# Fitting a minibinder to a DUF4364 family protein

Aromatic rings, aliphatic side chains, exposed loop backbone and acidic groups lie side by side at this site on a DUF4364 family protein from the Terrabacteria group. A binder faces the problem of covering the nonpolar surface without cutting polar groups off from water or from another partner. Every structure and outcome described here was computed, and none was measured in a laboratory.

Target sequence: MEQEEIVLCGSSAYTKKFYLNPLFNGLPEGIKEDLNILCVLYTEDIGGTLQLIFDKKGTLNFRTECEDGDFFYDEIGSVLKIKQMQREKTELFESLEMYYRVFFLGEEFTEDKED

Starting minibinder, 94 residues: NLSPEEKEKKKEERKKKLIKIRIMMQLKLGKELEKGGEALKKALLQPEIYEEIKEILEEEDEEIVEEAIEEVVKSTKLAIKFLLKYLKKKKKNN

Predicted complex (target, then binder):
Amino acid sequence: MEQEEIVLCGSSAYTKKFYLNPLFNGLPEGIKEDLNILCVLYTEDIGGTLQLIFDKKGTLNFRTECEDGDFFYDEIGSVLKIKQMQREKTELFESLEMYYRVFFLGEEFTEDKED
Amino acid sequence: NLSPEEKEKKKEERKKKLIKIRIMMQLKLGKELEKGGEALKKALLQPEIYEEIKEILEEEDEEIVEEAIEEVVKSTKLAIKFLLKYLKKKKKNN
Repeated sequence: MEQEEIVLCGSSAYTKKFYLNPLFNGLPEGIKEDLNILCVLYTEDIGGTLQLIFDKKGTLNFRTECEDGDFFYDEIGSVLKIKQMQREKTELFESLEMYYRVFFLGEEFTEDKED
Repeated sequence: NLSPEEKEKKKEERKKKLIKIRIMMQLKLGKELEKGGEALKKALLQPEIYEEIKEILEEEDEEIVEEAIEEVVKSTKLAIKFLLKYLKKKKKNN
């Protein structure tokens, strides 16, 4: 069945846990470790929850939430941190997007792109 | 025989079935999936897994099933290659 969104992974400052969707257990261990560290560092620094989600186009998006009553949640700080992560980890996220598009969306892709 | 619309529909149906097989591989064959190549192919030929592949494809012809297995092994290698390239580059830059 075709899905609109598939969660890759996430973390929560409230539960202090990292989650990897079992659909991605086949990722190389180094990749899973990087995702774990990235998500946990975000929630340790910002709080709330973070999810990394593939949309139906195969683009990796960041979804952040906070609990009701967390009036002090800094939405601007969250946005800045996410932009920082996207800049610092561009190659990781682009590689994950290509993996998802080939593997889960079945896109035909060749290696004849210029570097 | 088949119109362009009918050819495209059959291609899309096969694509969806191959996606289902790749998802099953993620859930059941994670370690073999990372190794790829012949190790993954051997795992896909295990009786329980092979029968599940036949069920997903709705196909009993072993030549057709094995063609699908080769296609899945090839696409898996491609998908994992991007991630492995990233990991190698990361190690060099550390």

The binder met the target with its first helix, the loop after it, and its fourth helix. The first helix lay against target L23, F103 and F104, and the loop touched target G26 and P28. The fourth helix ran from target V102 and F103, past Y99 and I31, to the acidic D34 and E91. Each variant was made from the running best and compared with it, and every replacement refers to the binder.

## The loop and its neighboring helices

Following G30P, predicted affinity for the target increased over that of the starting design. Binder G30 had only grazed target G26, whereas the proline rested against target N25. Proline offers a nonpolar ring and restricts the backbone, and either property may have helped. Binder R22 lost its hydrogen bond to the backbone of target F103, but the variant still became the running best.

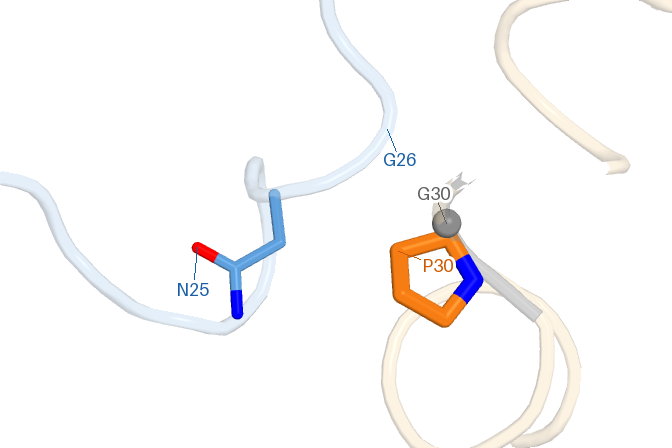
G30P near target N25 and G26, with the old side chain in gray, the new one in orange and target residues in blue. Each close-up shows one of several predicted models, with close polar atoms joined by dashes; the text follows the consensus of the predictions, so the two can differ.

The variant combining E12R, L33I and A79L had a predicted affinity that sank far below the running best. Beforehand, binder L33 had touched target G26 and F103, binder A79 had sat against target Y99 and V102, and binder E12 had lacked a steady partner. The variant could not be placed reliably on the target, so there were no new contacts to read. Leucine may have been too bulky for the space that alanine occupied, but the three replacements were not tested separately. None was kept.

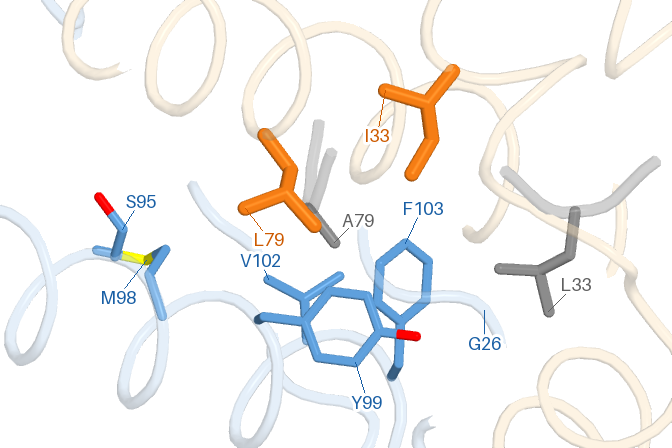
A79L and L33I, with target residues including G26, Y99, V102 and F103.

The computed binding call for Q26T, L33M and I80M together was a gain. Binder Q26 had reached target F103 and F104 and donated or accepted a hydrogen bond at target Y99. The shorter threonine gave these up, along with a bond to the backbone of target G26, but still touched target L23 and hydrogen-bonded to its backbone. Binder M33 added target Y99 to the contacts leucine had made, and binder M80 kept target Y99 while adding P28, which binder L87 also picked up. Flexible methionines can settle around rings, a plausible benefit here, although this variant alone could not divide the credit. All three were carried forward.

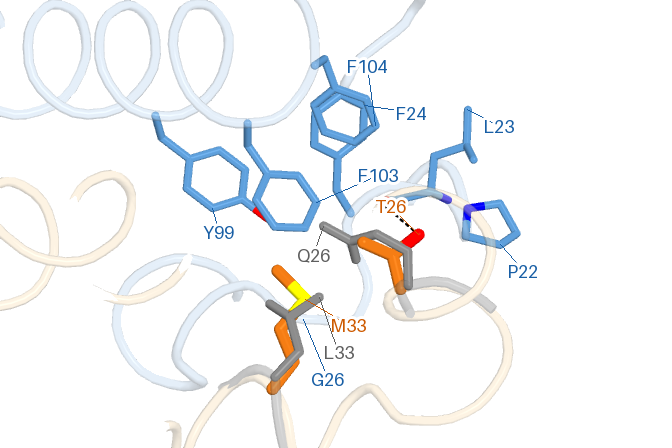
Q26T and L33M, with target residues including L23, G26, Y99, F103 and F104.

## The end of the first helix

Following L27V, the modelled complex was less stable. Binder L27 had lain against target P22 and L23, while valine, one carbon shorter, made no lasting contact. Packing also disappeared between binder T26 and target L23, and between binder M33 and target Y99. Valine apparently lacked the reach for this loop, and leucine stayed.

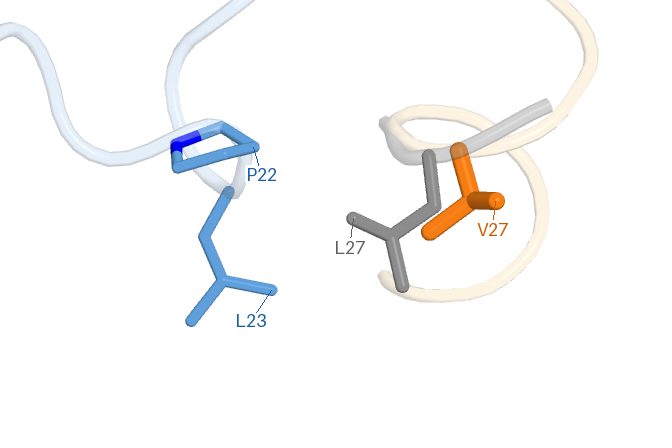
L27V beside target P22 and L23.

With L27K, the prediction was that the binder may well hold the target less avidly. Lysine has ample length, yet it too failed to settle against target P22 and L23, perhaps because its charged tip prefers water. Together with the valine result, this suggested that the position needed both reach and nonpolar character. The running best was unchanged.

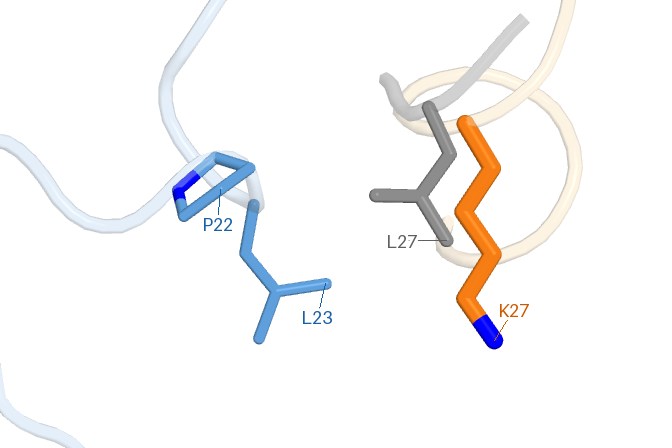
L27K beside target P22 and L23.

## The fourth helix and contacts across the site

Following I19L, P30H and Y86N, predicted affinity decreased sharply from the running best. Binder Y86 had covered target I31, E91 and L92 and hydrogen-bonded to target D34; asparagine scarcely brushed that surface and made no such bond. Binder L19 kept target F104 but lost L105, and binder H30 still touched target N25. Binder I23, T26 and L27 also lost packing, while binder L84 gained target P28. Removing the large ring was a plausible cause, but the other replacements could have contributed. The set was discarded.

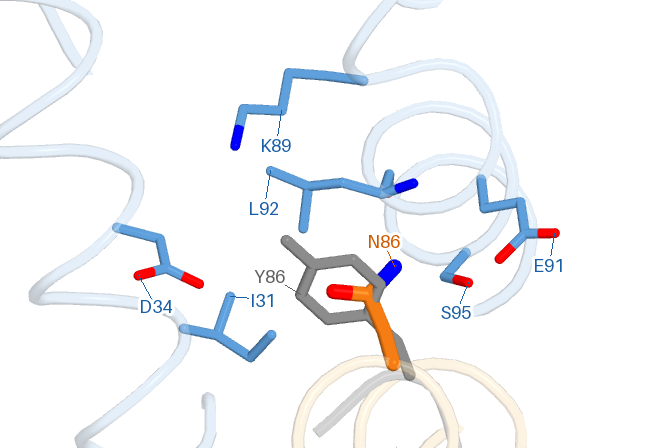
Y86N, with target residues including I31, D34, E91 and L92.

The L87G variant's predicted affinity fell far below the running best. Binder L87 had covered target P28, G30 and I31, where a target loop enters a helix. Glycine, having no side chain, held none of them, and binder L83 lost target I31 as well. Glycine also favors helices poorly, so the loss may have reflected both bare surface and a looser helix. Leucine was retained.

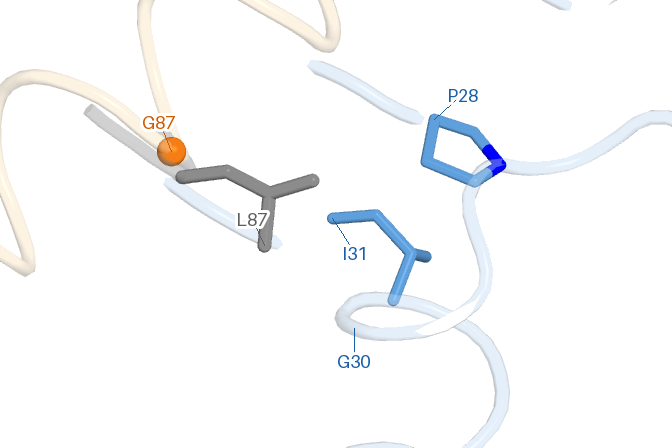
L87G opposite target P28, G30 and I31.

For L83V, the computed binding call was essentially no change. Valine touched the same target residues as leucine: P28, I31, S95, L96 and Y99. Elsewhere, binder L84 gained target P28, and binder E34 lost a hydrogen bond to the backbone of target E29. This largely nonpolar pocket seemed to accept a smaller branched side chain, unlike the surface facing binder position 27. With no advantage to valine, L83 remained.

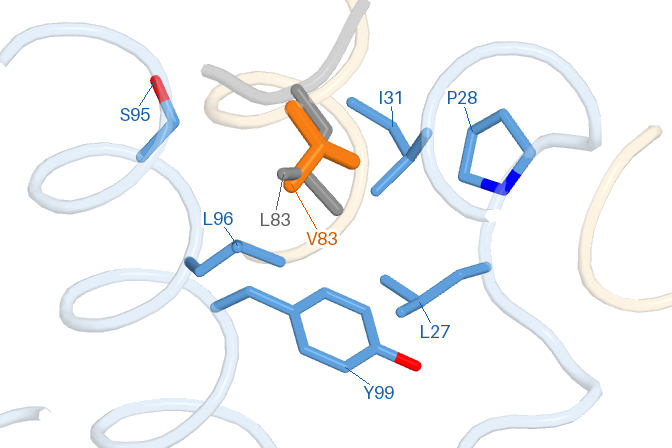
L83V among target L27, P28, I31, S95, L96 and Y99.

Following T26Q, which restored the starting residue, the complex was predicted to be less stable. Glutamine again reached target F103 and F104 and hydrogen-bonded to target Y99, but it lacked threonine's bond to the backbone of target L23. This isolated one member of the earlier triple replacement and showed that threonine was preferred with both methionines present, even though glutamine touched more of the target. T26 stayed.

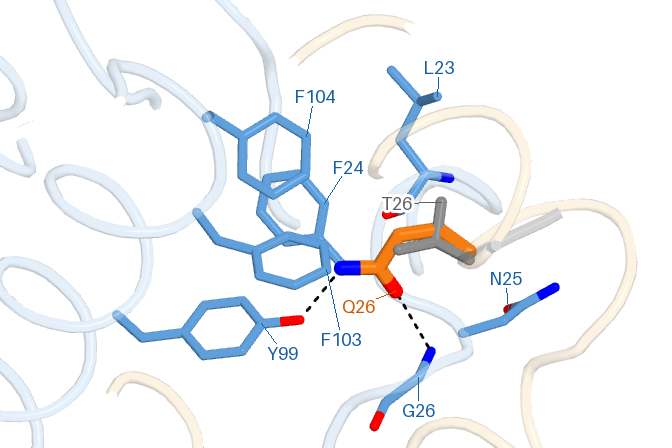
T26Q, with target residues including L23, Y99, F103 and F104.

With L83M, the binder was expected to bind the target less avidly. Methionine kept most of leucine's partners but exchanged target L96 for target L27. Binder F82 lost its backbone hydrogen bond to target S95, and binder T26 no longer leaned on target L23. Because both side chains are nonpolar, the likelier difficulty was shape, with the longer, unbranched chain fitting the pocket less well. It was not kept.

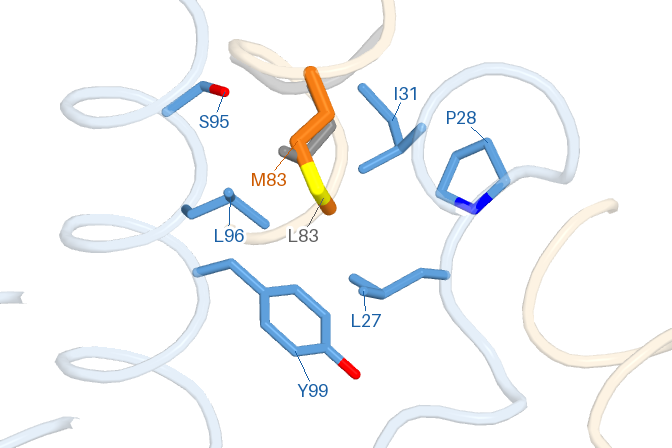
L83M among target L27, P28, I31, S95, L96 and Y99.

Following L83H, predicted affinity decreased greatly relative to the running best. Histidine made a hydrogen bond to the backbone of target S95 but lost target L96, and the same binder F82 and T26 contacts vanished as with methionine. The new bond probably did not repay the cost of burying a rigid, polar ring. Leucine stayed, and of the residues tried here, only it and valine had touched target L96.

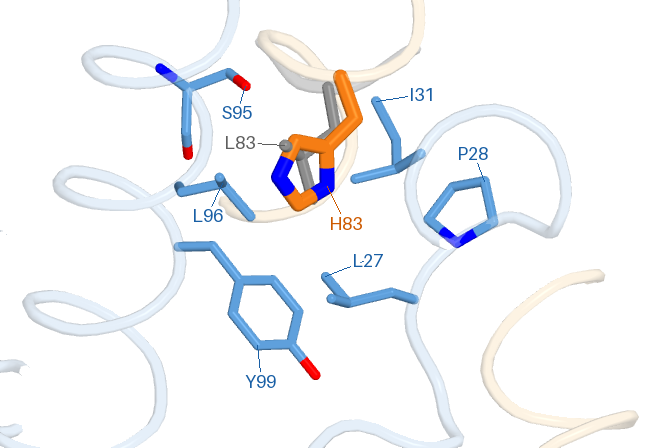
L83H among target L27, P28, I31, S95, L96 and Y99.

## The rim and the aromatic patch

The G36S variant's predicted affinity rose above the running best. Neither glycine nor serine at this loop position touched the target steadily, so direct contacts did not explain the result. Binder E34 no longer lay close to the like-charged target E29, and serine may have eased that repulsion by adjusting the loop. The backbone bond from binder F82 to target S95 was lost here too, which suggested that it was dispensable. Serine was carried forward.

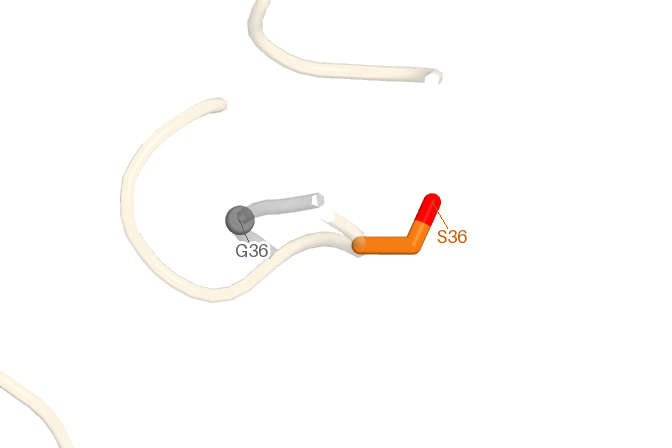
G36S in the binder, with no target residue near enough to be drawn.

The computed binding call for M25L was about even. Both side chains rested on target F103, and binder I23 gained contact with target L23. Either nonpolar residue appeared adequate against the ring, and the running best kept methionine.

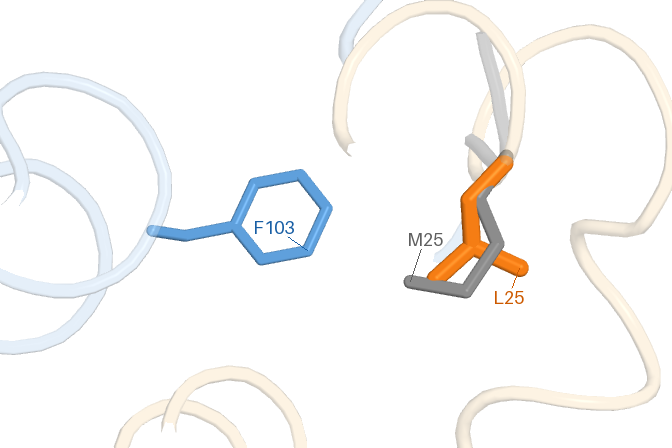
M25L beside target F103.

Following K90Y, the modelled complex was about equally stable. Binder K90 had formed a salt bridge with target D34, whereas tyrosine lay against target E91 and hydrogen-bonded to it. Binder Y86 lost its own bond to target D34. The new interactions may have roughly balanced the old, and lysine remained.

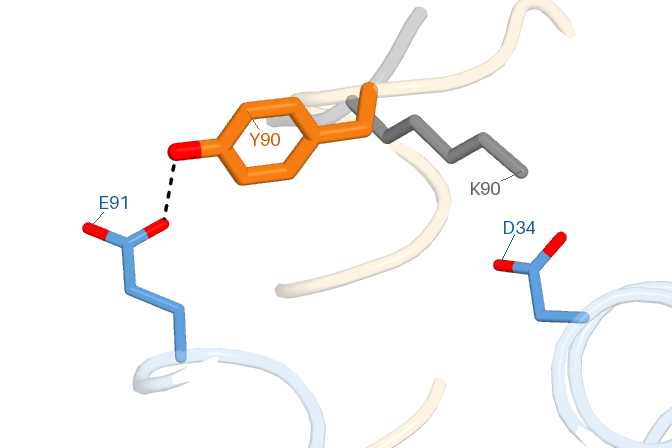
K90Y near target D34 and E91.

With K16Y, Y86R and K89R, the binder was predicted to bind far less avidly. Binder position 16 had no steady partner before or after. Binder R86 formed a salt bridge with target D34 and kept target L92, but lost packing against target I31 and E91 and approached the target's own positively charged K89. Binder R89 kept the salt bridge to target E91 without lysine's packing, and binder L84 gained target P28. Both variants that removed binder Y86 had thus fared badly, which pointed to its ring without isolating it. None of these replacements was kept.

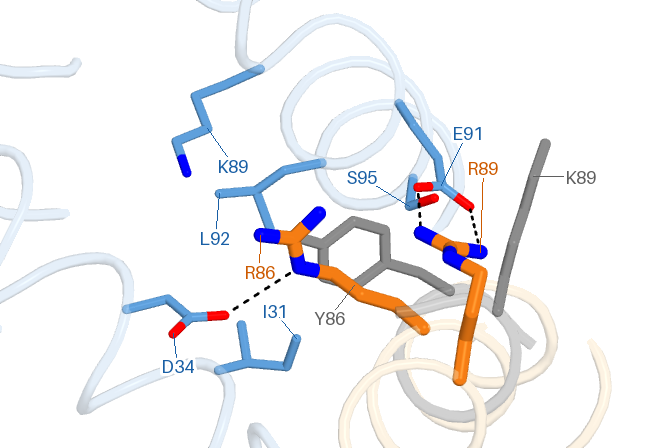
Y86R and K89R, with target residues including I31, D34, K89, E91 and L92.

Following T26Q, now made with S36 present, predicted affinity decreased steeply. Binder T26 had hydrogen-bonded to the backbones of target L23 and G26 while touching target L23 and F103. Glutamine kept most of this and added target F104 and a bond to target Y99, but again lacked the L23 backbone bond. Binder M25 lost target F103, and binder M33 lost target Y99. The longer side chain may have competed with its neighbors for the aromatic patch, in addition to giving up that bond. Threonine was retained.

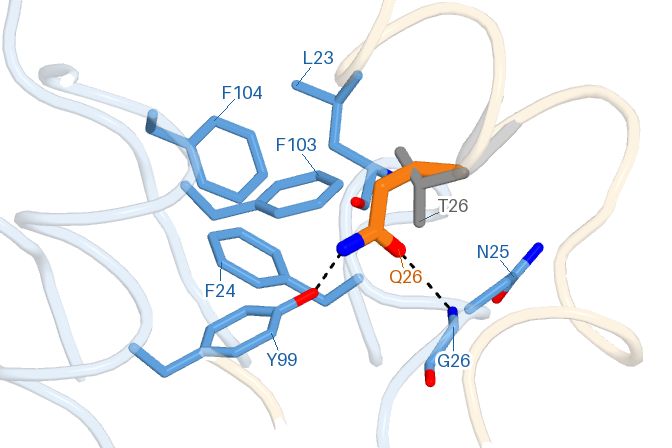
T26Q, with target residues including L23, G26, Y99, F103 and F104.

## The interface as a whole

The best design overall was the G36S variant, which carried Q26T, G30P, L33M, G36S and I80M. Its interface was modelled with confidence, and its predicted binding was far better than that of the starting design.

Final sequence: NLSPEEKEKKKEERKKKLIKIRIMMTLKLPKEMEKSGEALKKALLQPEIYEEIKEILEEEDEEIVEEAIEEVVKSTKLAMKFLLKYLKKKKKNN

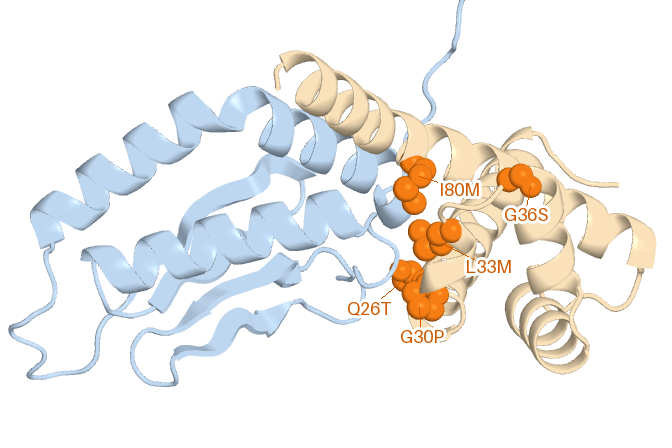
The final complex, with the target in pale blue, the binder in pale orange and side chains that differ from the start as orange spheres.

The predictions favored a well-fitted nonpolar face on the binder's fourth helix. Position 83 suited a branched aliphatic residue, leucine or valine, reaching target L96, and position 87 suited leucine over target P28, G30 and I31. Methionine or histidine at 83 and glycine at 87 were choices to avoid. Tyrosine at binder position 86 and a small residue at 79 also appeared worth keeping, although that evidence came only from combined replacements.

Against the target's loop, the predictions favored threonine over glutamine at binder position 26, bonded to the backbone of target L23, and leucine over valine or lysine at 27. In the binder's own loop, they preferred proline at 30 and serine at 36 to glycine. Methionines at binder positions 33 and 80, both touching target Y99, belonged to a favorable combination, while positions 25 and 90 tolerated the alternatives tried. Overall, the predictions favored preserving snug nonpolar packing and the hydrogen bond to the target's loop backbone, and gave no reward for trading them for new polar contacts elsewhere.